Designing an antibody Fv against a bacterial pathogenicity locus protein

The binder covers a patch of helices and adjoining loops on its target, a bacterial protein annotated as Pathogenicity locus. The sequence shown may be one domain of that protein. All structures and binding outcomes here are computed predictions, and none comes from an assay.

Target sequence: MKSDLLSIPGIGRTFVKDFARIGIHSISDLVGQDPSALYQSLCEVNAAEAHATSKNYLYVFRMAVYYANGGRDSTKLKWHVWKD

Starting Fv: VH: EVQLLESGGGLVQPGGSLRLSCAASGFTISSSYTSWVRQAPGKGLEWVSSILEDDGSTYYADSVKGRFTISRDNSKNTLYLQMNSLRAEDTAVYYCARQVDDDYGGVYVIRVWGQGTTVTVSS VL: QAVLTQPASLSASPGASASLTCTLRSGIRRRILNIYWYQQKPGSPPQYLLRYYSDSVKQQGSGVPSRFSGSKDASANAGILLISGLQSEDEADYYCMIYHSSARVFGGGTKLTVL

Predicted complex (target, then binder):
């Protein structure tokens, strides 16, 4: 089955695989989630495989959680607007 | 200055219906992640239902699915909870709550609660 | 089985510390769980205290004293609210909460008595 996570603007197959690695399989799994907790969890999984994790993942997670919480403002559905 | 004010509570017999209202001021209900949380006398908090931001997706606790409906009316800036087929265990104070992402970090916490409205379901 | 379990009551002396546990049911997705804590005094709605995922990912609620802190005990599958330097005004009910399957789930609450 295709993941509904692909419906999130800017989310492709690579992000869907990374979401699955941290236990996120659907948009409903993202409702109310903490993007910083998601990012740290991915950092831990990647570090266990000797991989670094780009800070851009945090910004994409912020955008993805906004979408999952019902946000549909097109100006906010771009990951770079979620930078610190 | 953000405020939530519940109304519509009362005494009702089992099997009856009530509609709770939550008037919002200081923010726009139509684009806000808002919830109903209840507390039975002498008991803990129980989440009842939420309606999400722009897309208005709704979620319900298993204990109320099929009996309760959350909705909002943008013209009145008001959140509603339609409660049908009421049971004694629905007796509680019902709080309206808004969660916000104040720092834009994507973490939504309940910052604002109403005062609550009391629903008593009794023969 | 309840998703979150809290002891019904706990007593501690003024100036001491209290450690309030929130035990997660087996099978809950613990890797990403952010544990939220709320305080409720009689006759009032709850108030947000803090959330905790890790020492690097946490947030203190506005105006909440630093003597309130969160942690986790992986061996007990539990979140912990630590209150140090207990004061009489800390006597209250304390609830943990998580997001689980797009729902919010509260623990049953712990009544903290400061004797």
């Amino acid at each position: 089955m295709k993941s509904d996570l692909l419906s999130i603007p800017g989310i492709g197959r690579t992000f869907v695989k990374d979401f699955a690695r941290i236990g996120i399989h659907s948009i409903s799994d993202l409702v109310g989630q903490d993007p910083s907790a998601l990012y740290q969890s991915l950092c831990e999984v990647n570090a266990a495989e000797a991989h670094a994790t780009s800070k851009n993942y945090l910004y994409v997670f912020r955008m993805a959680v906004y979408y999952a919480n019902g946000g549909r403002d097109s100006t906010k559905l771009k990951w770079h607007v979620w930078k610190d | 200055e953000v405020q939530l004010l519940e109304s519509g509570g009362g005494l009702v017999q089992p099997g009856g219906s009530l509609r709770l209202s939550c008037a919002a001021s200081g923010f726009t209900i139509s684009s806000s992640y808002t919830s109903w949380v209840r507390q039975a006398p002498g008991k803990g908090l129980e989440w009842v239902s939420s309606i999400l931001e722009d897309d208005g997706s709704t979620y319900y606790a298993d204990s109320v699915k099929g009996r309760f409906t959350i909705s909002r009316d943008n013209s009145k800036n008001t959140l509603y909870l339609q409660m049908n087929s009421l049971r004694a265990e629905d007796t509680a104070v019902y709080y309206c709550a808004r969660q916000v992402d104040d720092d834009y970090g994507g973490v939504y916490v309940i910052r604002v609660w109403g005062q609550g409205t009391t629903v008593t379901v009794s023969s | 089985q309840a998703v979150l379990t809290q002891p019904a009551s706990l007593s501690a002396s003024p100036g001491a510390s209290a450690s309030l546990t929130c035990t997660l049911r087996s099978g809950i997705r613990r890797r990403i769980l952010n544990i939220y804590w709320y305080q409720q005094k009689p006759g009032s709605p709850p108030q947000y205290l803090l959330r905790y995922y890790s020492d690097s990912v946490k947030q203190q609620g506005s105006g909440v004293p630093s003597r309130f802190s969160g942690s986790k005990d992986a061996s007990a599958n539990a979140g912990i609210l630590l209150i140090s330097g207990l004061q009489s005004e800390d006597e209250a009910d304390y609830y943990c909460m998580i997001y689980h399957s797009s729902a919010r789930v509260f623990g049953g609450g712990t009544k903290l008595t400061v004797l």

Numbering is sequential along each chain, not by an antibody scheme. Binder residues are marked heavy or light, and all others belong to the target.

At the start, heavy CDR2 lies along target Asn69 to Arg72, while the light chain reaches from target Ser28 to Gln40. Each mutant is built on the running best, initially the starting Fv, and its mutations carry forward only if predicted binding improves.

1. Heavy Tyr59 grazes target Ser28 and Val31. What verdict would you give heavy Tyr59→Ser? Unfavourable; predicted binding goes down. Serine makes no lasting contact, and light Ser102 slips off Ser28. The ring probably helps fill this edge of the interface despite its faint contacts.

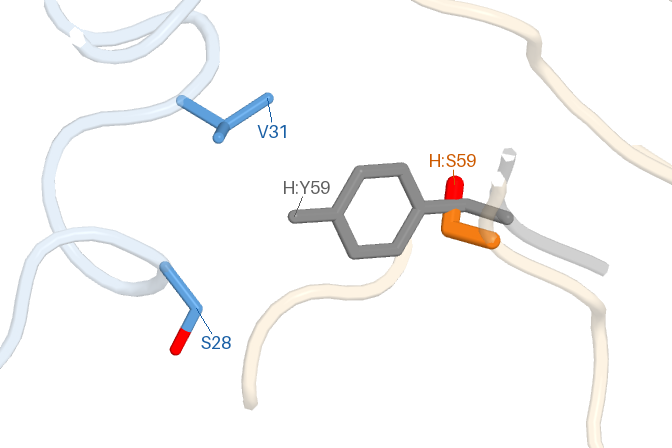
Heavy Tyr59→Ser beside target Ser28 and Val31, with the old side chain gray, the new one orange and target residues blue. Dashes in these pictures mark polar contacts in a single prediction; only those that persist from model to model count as bonds in the text.

2. Heavy Leu52 rests against Asn69, and light Arg51, a framework residue, forms a salt bridge with Asp34. Do heavy Leu52→Ile and light Arg51→Leu strengthen the binder's hold? No, predicted binding gets far weaker, and no reliable complex emerges. Leucine cannot pair with a carboxylate, and isoleucine branches closer to the backbone, so either mutation could be responsible.

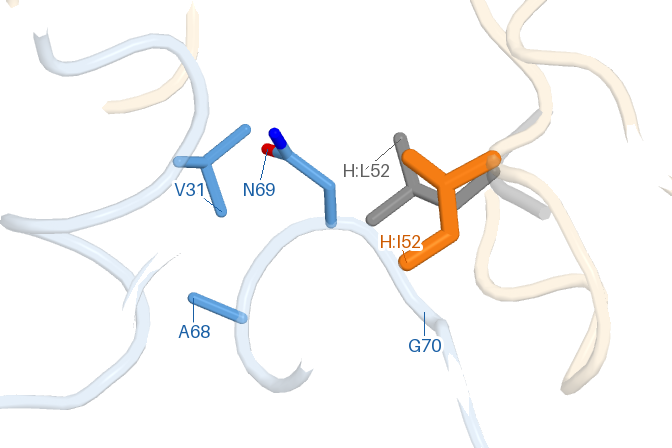
Heavy Leu52→Ile, overlaid on the earlier design's pose, near target Val31, Asn69 and Gly70.

3. Heavy Glu53 shares a backbone hydrogen bond with Asn69 and touches Gly70. Heavy Tyr104 brushes Arg62 and Trp82, light Ile32 brushes Ile22, Gln33 and Ser41, and light Arg29 has no regular partner. Do heavy Glu53→Ala, heavy Tyr104→Lys, light Arg29→Ser and light Ile32→Gly reduce binding? Yes, they reduce predicted binding sharply. The Fv cannot be placed with confidence, so contacts offer no explanation.

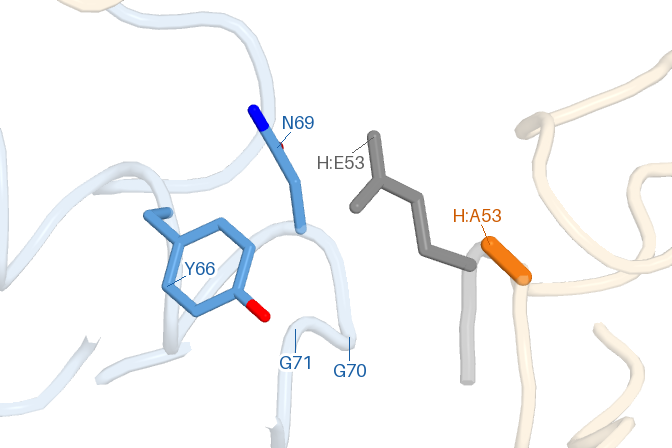
Heavy Glu53→Ala, overlaid on the earlier design's pose, near target Asn69 and Gly70.

4. Heavy Asp54 hydrogen-bonds to the backbones of Gly70 and Arg72, heavy Asp101 lacks a partner, heavy Tyr108 touches Asn69, and light Arg51 pairs with Asp34. Are heavy Asp54→Arg, heavy Asp101→Met, heavy Tyr108→Ser and light Arg51→Lys favourable or unfavourable together? Neither; the prediction looks neutral. Heavy Arg54 only skims Gly70, heavy Ser108 loses contact, and light Asn34 loses its hydrogen bond to Asp34. However, light Lys51 keeps the salt bridge and heavy Met101 settles against Tyr66 and Asn69, so gains may offset losses.

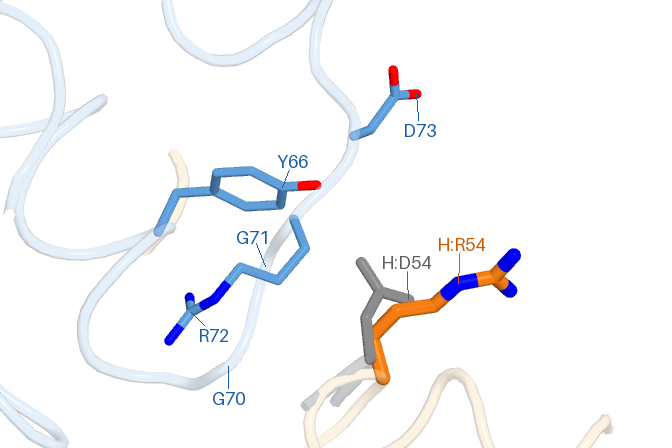
Heavy Asp54→Arg beside target Gly70, Gly71 and Arg72.

5. Heavy Tyr104 just reaches Arg62 and Trp82, while light Tyr53 lies on the helix at Ala37 and Gln40. What is your verdict on heavy Tyr104→Leu with light Tyr53→Phe? Favourable; predicted binding goes up, and both enter the running best. Light Phe53 keeps the same partners, heavy Leu104 has none, and light Arg31 gains a backbone hydrogen bond to Ser41. The ring seems to suffice without its hydroxyl, but neither mutation can be credited alone.

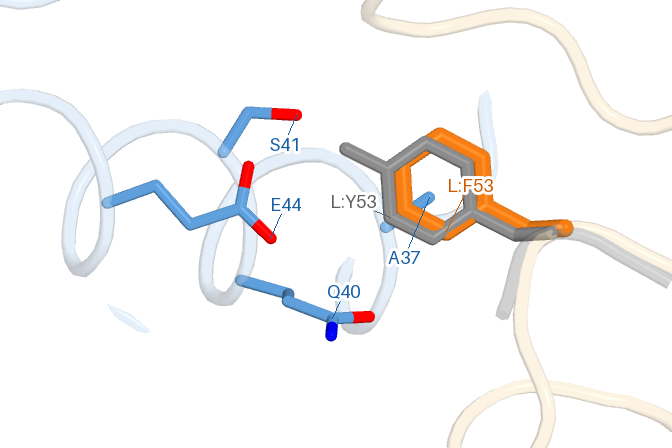
Light Tyr53→Phe beside target Ala37 and Gln40.

6. Heavy Glu53 bonds to the Asn69 backbone, light Phe53 covers Ala37 and Gln40, light Val57 meets Ser36 and Ala37, and light Ser102 touches Ser28. Do heavy Glu53→Ala, light Phe53→Tyr, light Val57→Ile and light Ser102→Gly strengthen binding? No, modelled binding gets much weaker. Light Tyr53 and light Gly102 gain hydrogen bonds to the target backbone, but heavy Ala53 loses the bond to Asn69. Light Ile57 trades Ala37 for Gln40, and light CDR1 loses contacts with Asp34, Leu38 and Ser41, suggesting a poorer overall fit.

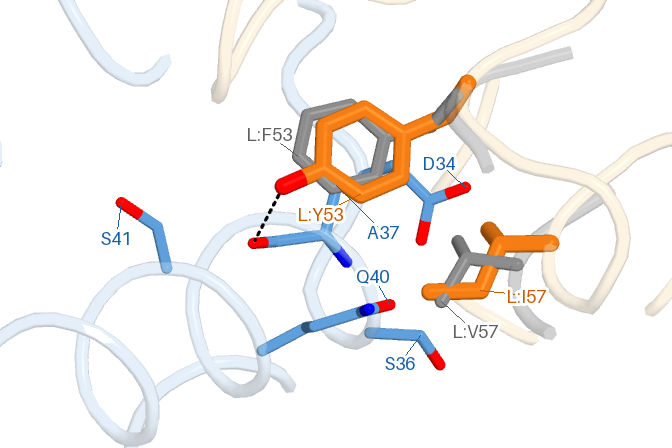
Light Val57→Ile and light Phe53→Tyr beside target Ser36, Ala37 and Gln40.

7. Heavy Tyr59 now leans on Val31, and light Arg51 still pairs with Asp34. Do heavy Tyr59→Ile and light Arg51→Tyr reduce binding? Yes, the predicted loss is large. Heavy Ile59 makes no lasting contact. Light Tyr51 hydrogen-bonds to Asp34, but light Asn34 lets go of it. A neutral hydroxyl is probably a poor substitute for a positive charge, though losing the heavy-chain ring may also matter.

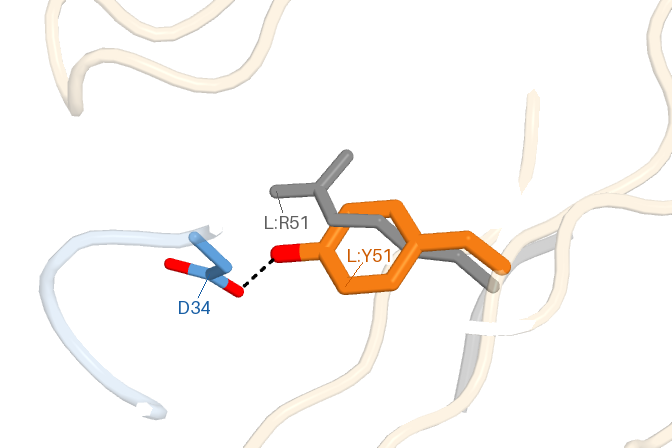
Light Arg51→Tyr beside target Asp34.

8. Heavy Ile29 has no target partner, heavy Glu53 meets Asn69 and Gly70, heavy Gly105 skims Pro35 and Arg62, and light Ser102 touches Ser28. Are heavy Ile29→Val, heavy Glu53→Ala, heavy Gly105→Ser and light Ser102→Ala favourable or unfavourable? Favourable in the prediction, and all four join the running best. Light Ala102 bonds to the Ser28 backbone and reaches Val31, and light Ser101 also bonds to Ser28. Heavy Ala53 keeps the Asn69 backbone bond, while heavy Val29 and heavy Ser105 add no contacts. A closer fit around Ser28 and Val31 may explain the gain. Heavy Ala53 also appears in mutants 3 and 6, so a losing group need not condemn each member.

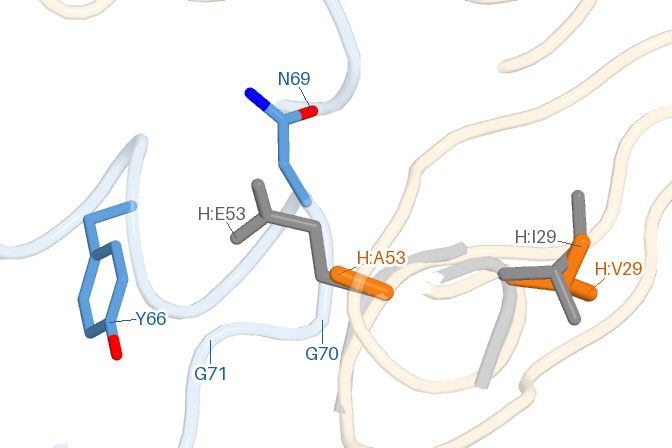
Heavy Glu53→Ala and heavy Ile29→Val, shown with target Asn69 and Gly70.

9. Heavy Leu52 nestles among Val31, Asn69 and Gly70, and heavy Asp55 bonds to Gly70 and pairs with Arg72. Light Phe53 covers Ala37 and Gln40, and light Ser54 hydrogen-bonds to Gln40. How would you judge heavy Leu52→Asn, heavy Asp55→His, light Phe53→Tyr and light Ser54→Tyr? Very unfavourable; predicted binding falls steeply, leaving no dependable structure to inspect. Losing a nonpolar side chain, losing an acid and crowding Gln40 are all plausible causes.

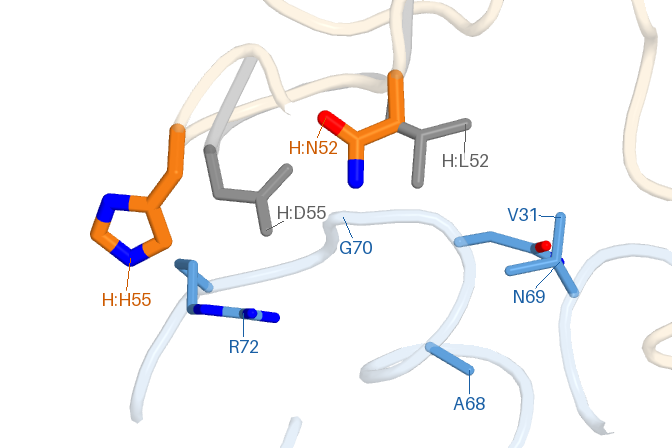
Heavy Leu52→Asn and heavy Asp55→His, overlaid on the earlier design's pose, near target Val31, Asn69, Gly70 and Arg72.

10. Heavy Leu104 has no regular partner, heavy Ser105 skims Pro35 and Arg62, light Phe53 covers Ala37 and Gln40, and light Tyr99 lies over Gly32. Do heavy Leu104→Asn, heavy Ser105→Asn, light Phe53→Trp and light Tyr99→Gln strengthen the hold? No, predicted binding gets weaker. Heavy Asn104 brushes Trp82, heavy Asn105 meets Arg62, and both new light residues keep the old partners. Yet light Ser54 and light Ser101 lose their hydrogen bonds to Gln40 and Ser28, so the cost may lie in disturbed neighbours.

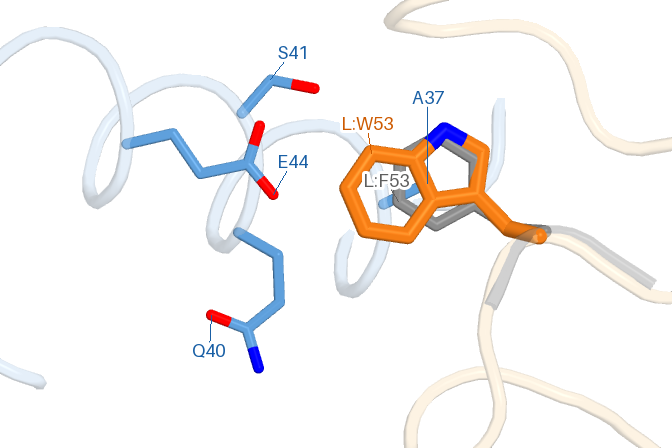
Light Phe53→Trp beside target Ala37 and Gln40.

11. Heavy Leu52 touches Val31, Asn69 and Gly70. Does heavy Leu52→Asn alone reduce binding? Yes, it greatly reduces predicted binding. The asparagine hydrogen-bonds to the Asn69 backbone but gives up Val31 and Gly70. Heavy Tyr33 also leaves Val31, and heavy Ala53 and heavy Asp54 lose their backbone bonds to Asn69 and Gly70. Leucine's nonpolar bulk probably seats the whole loop, which a new polar bond does not make up for.

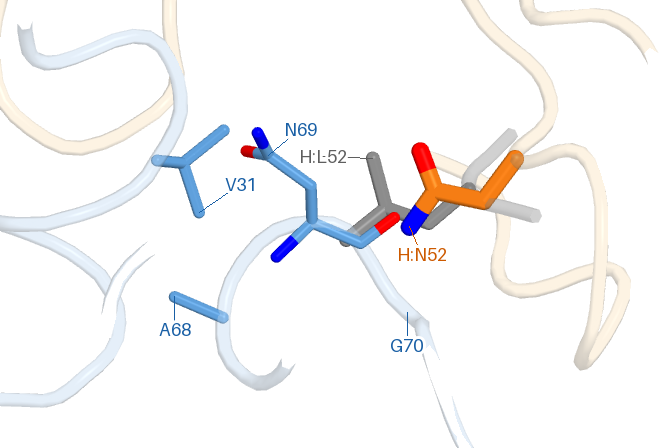
Heavy Leu52→Asn beside target Val31, Asn69 and Gly70.

12. Heavy Asp55 holds Gly70 and Arg72, heavy Tyr108 grazes Asn69, light Arg29 lacks a partner, and light Ile32 now sits against Ile22, Leu38 and Ser41. Are heavy Asp55→Gly, heavy Tyr108→Phe, light Arg29→Ser and light Ile32→Gly favourable or unfavourable? Strongly unfavourable, as modelled. Heavy Phe108 rests on Asn69, but light Ser29 and both glycines make no lasting contact. Heavy Asp54 takes over the Arg72 salt bridge while losing its bond to that residue's backbone. The glycines likely remove useful surface and loosen their loops.

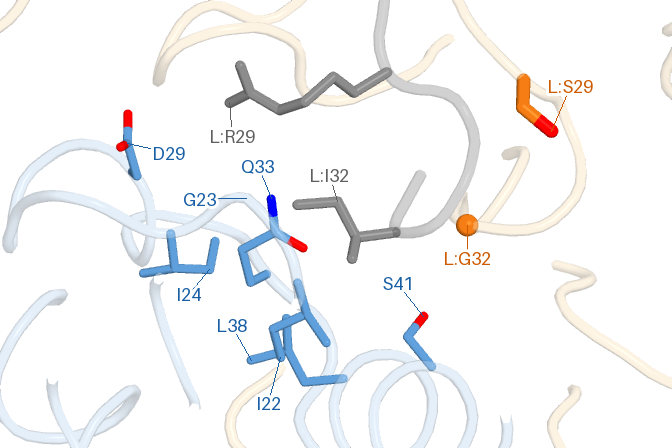
Light Ile32→Gly and light Arg29→Ser, shown with target Ile22, Leu38 and Ser41.

13. Heavy Leu52 spans Val31, Asn69 and Gly70, and light Ile32 meets Ile22, Leu38 and Ser41. What verdict would you give heavy Leu52→Val with light Ile32→Leu? Unfavourable; predicted binding drops a long way. Heavy Val52 retains only Asn69, heavy Asp54 loses its Gly70 bond, and light Leu32 merely brushes Ile22 and Ser41. Both replacements are nonpolar, so shape appears to matter at one or both sites.

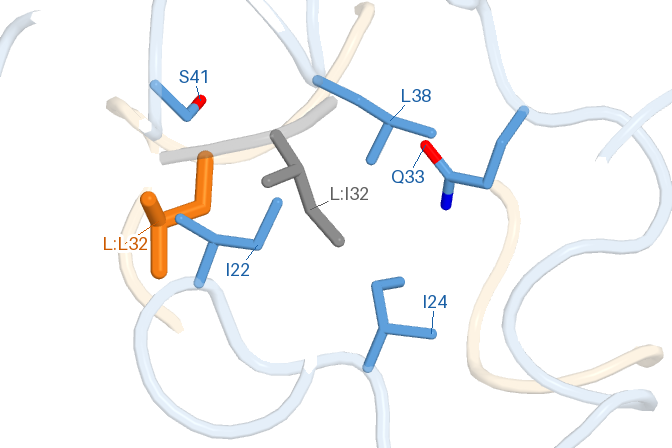
Light Ile32→Leu beside target Ile22, Leu38 and Ser41.

14. Heavy Leu104 makes no lasting contact, while light Asn34 hydrogen-bonds to target Asp34. Do heavy Leu104→Ile and light Asn34→Ser strengthen binding? No, predicted binding stays roughly where it was. Light Ser34 only grazes Asp34 and Ala37, heavy Ile104 skims Arg62 and Trp82, and light Arg31 picks up Val45. The lost hydrogen bond seems either dispensable or compensated.

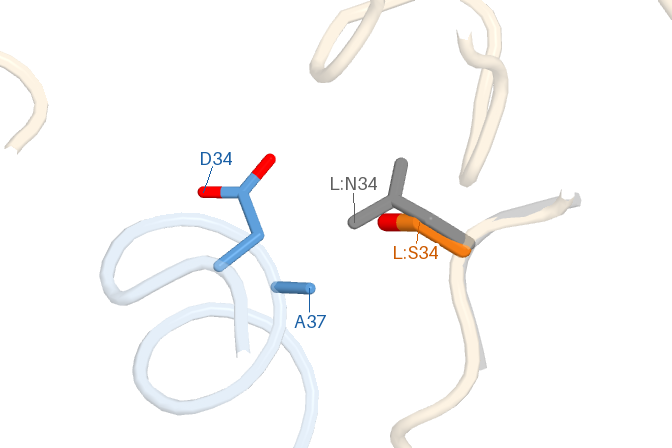
Light Asn34→Ser beside target Asp34 and Ala37.

15. Heavy Val107, in CDR3, sits against Asp34. Does heavy Val107→Ala reduce binding? No, it increases predicted binding and enters the running best. Alanine touches the same residue, so the contacts do not explain the gain. A smaller side chain may ease crowding beside the carboxylate.

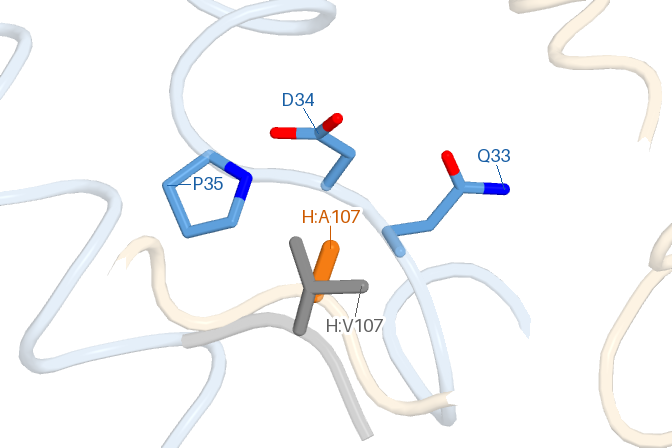
Heavy Val107→Ala beside target Gln33, Asp34 and Pro35.

16. Heavy Asp103 lacks a partner, light Ile32 touches Leu38, light Phe53 covers Ala37 and Gln40, and light Ala102 holds Ser28 and Val31. Are heavy Asp103→Gly, light Ile32→Pro, light Phe53→Tyr and light Ala102→Ser favourable or unfavourable? Unfavourable in the prediction. Light Pro32 adds Ile22, Ala37 and Ser41, while contacts at heavy Gly103 and light Tyr53 are unchanged. Light Ser102 loses Val31 and the Ser28 backbone bond, which may outweigh the proline's wider contact.

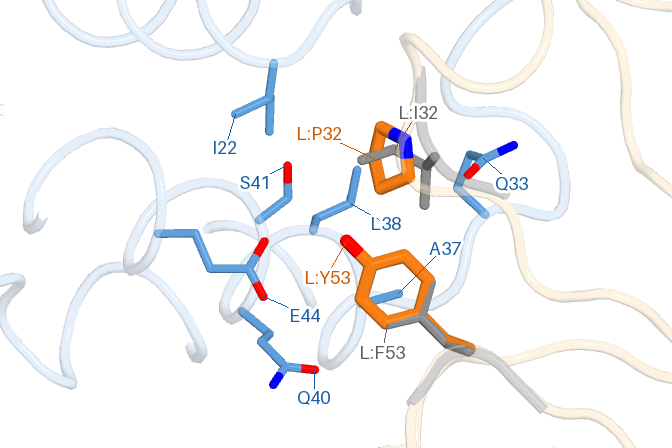
Light Ile32→Pro and light Phe53→Tyr beside target Ile22, Ala37, Leu38 and Gln40.

17. Light His100, in CDR3, has no regular target partner. What is your verdict on light His100→Leu? Neutral; predicted binding is flat. Leucine does not engage the target either, which is probably why little changes.

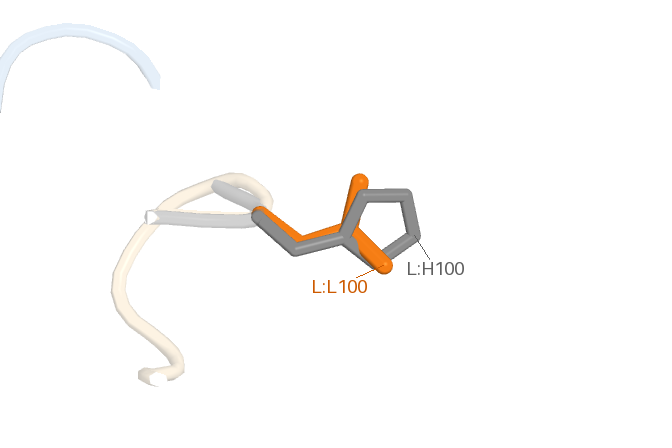
Light His100→Leu, with no target residue close enough to draw.

18. Heavy Asp55 holds Gly70 and Arg72, light Asn34 bonds to Asp34, light Phe53 covers Ala37 and Gln40, and light Ala102 meets Ser28 and Val31. Do heavy Asp55→Gln, light Asn34→Lys, light Phe53→Trp and light Ala102→Tyr strengthen the hold? No, predicted binding gets far weaker, and the Fv finds no convincing placement. Every replacement is larger and an acid is lost, so crowding or the missing charge could be responsible.

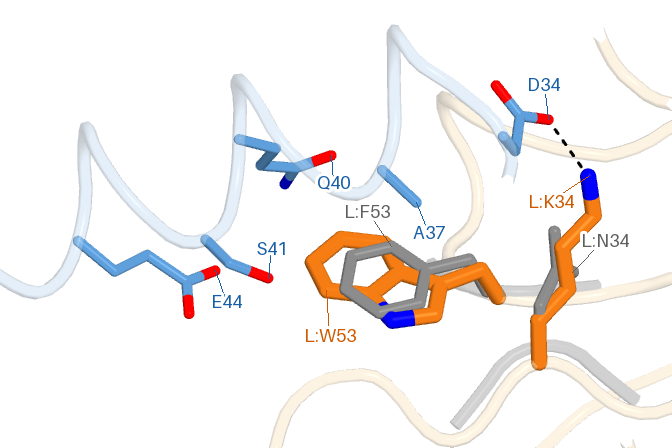
Light Phe53→Trp and light Asn34→Lys, shown with target Asp34, Ala37 and Gln40.

The overall best is mutant 15, which has a confidently modelled interface and is predicted to bind far better than the start. It carries heavy Ile29→Val, heavy Glu53→Ala, heavy Tyr104→Leu, heavy Gly105→Ser, heavy Val107→Ala, light Tyr53→Phe and light Ser102→Ala.

Final Fv: VH: EVQLLESGGGLVQPGGSLRLSCAASGFTVSSSYTSWVRQAPGKGLEWVSSILADDGSTYYADSVKGRFTISRDNSKNTLYLQMNSLRAEDTAVYYCARQVDDDLSGAYVIRVWGQGTTVTVSS VL: QAVLTQPASLSASPGASASLTCTLRSGIRRRILNIYWYQQKPGSPPQYLLRYFSDSVKQQGSGVPSRFSGSKDASANAGILLISGLQSEDEADYYCMIYHSAARVFGGGTKLTVL

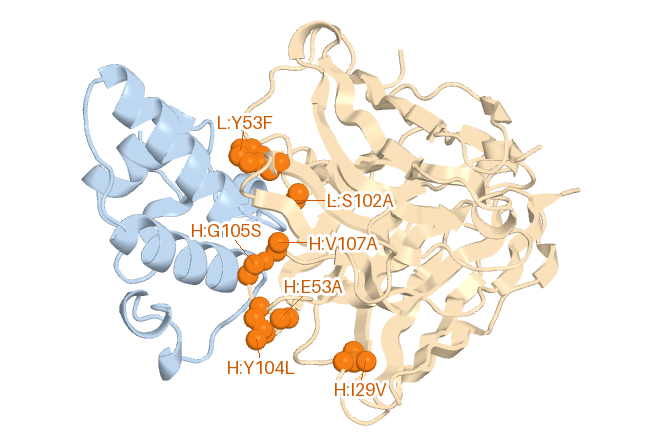
The whole final complex, with the target pale blue, the binder pale orange and side chains that differ from the start as orange spheres.

The predictions favour a heavy CDR2 that pairs backbone to backbone with target Asn69 and Gly70. Heavy Leu52 appears to seat that loop, heavy Asp55 supplies an acid for Arg72, and the rings of heavy Tyr33 and heavy Tyr59 cover Val31. Around target Asp34, they favour a positive charge at light position 51 and a small alanine at heavy position 107.

Evidence from grouped mutations also points to light Phe53 over Ala37 and Gln40, light Ser54 bonding to Gln40, light Ile32 against Leu38, and a compact light Ala102 beside Ser28 and Val31.

The clearest things to avoid are asparagine at heavy position 52 and serine at heavy position 59, each of which lowers predicted binding alone. Groups that reshape heavy Leu52 or light Ile32, remove the charge of heavy Asp55 or light Arg51, or enlarge light Phe53 also fare poorly in the predictions, even when new contacts appear.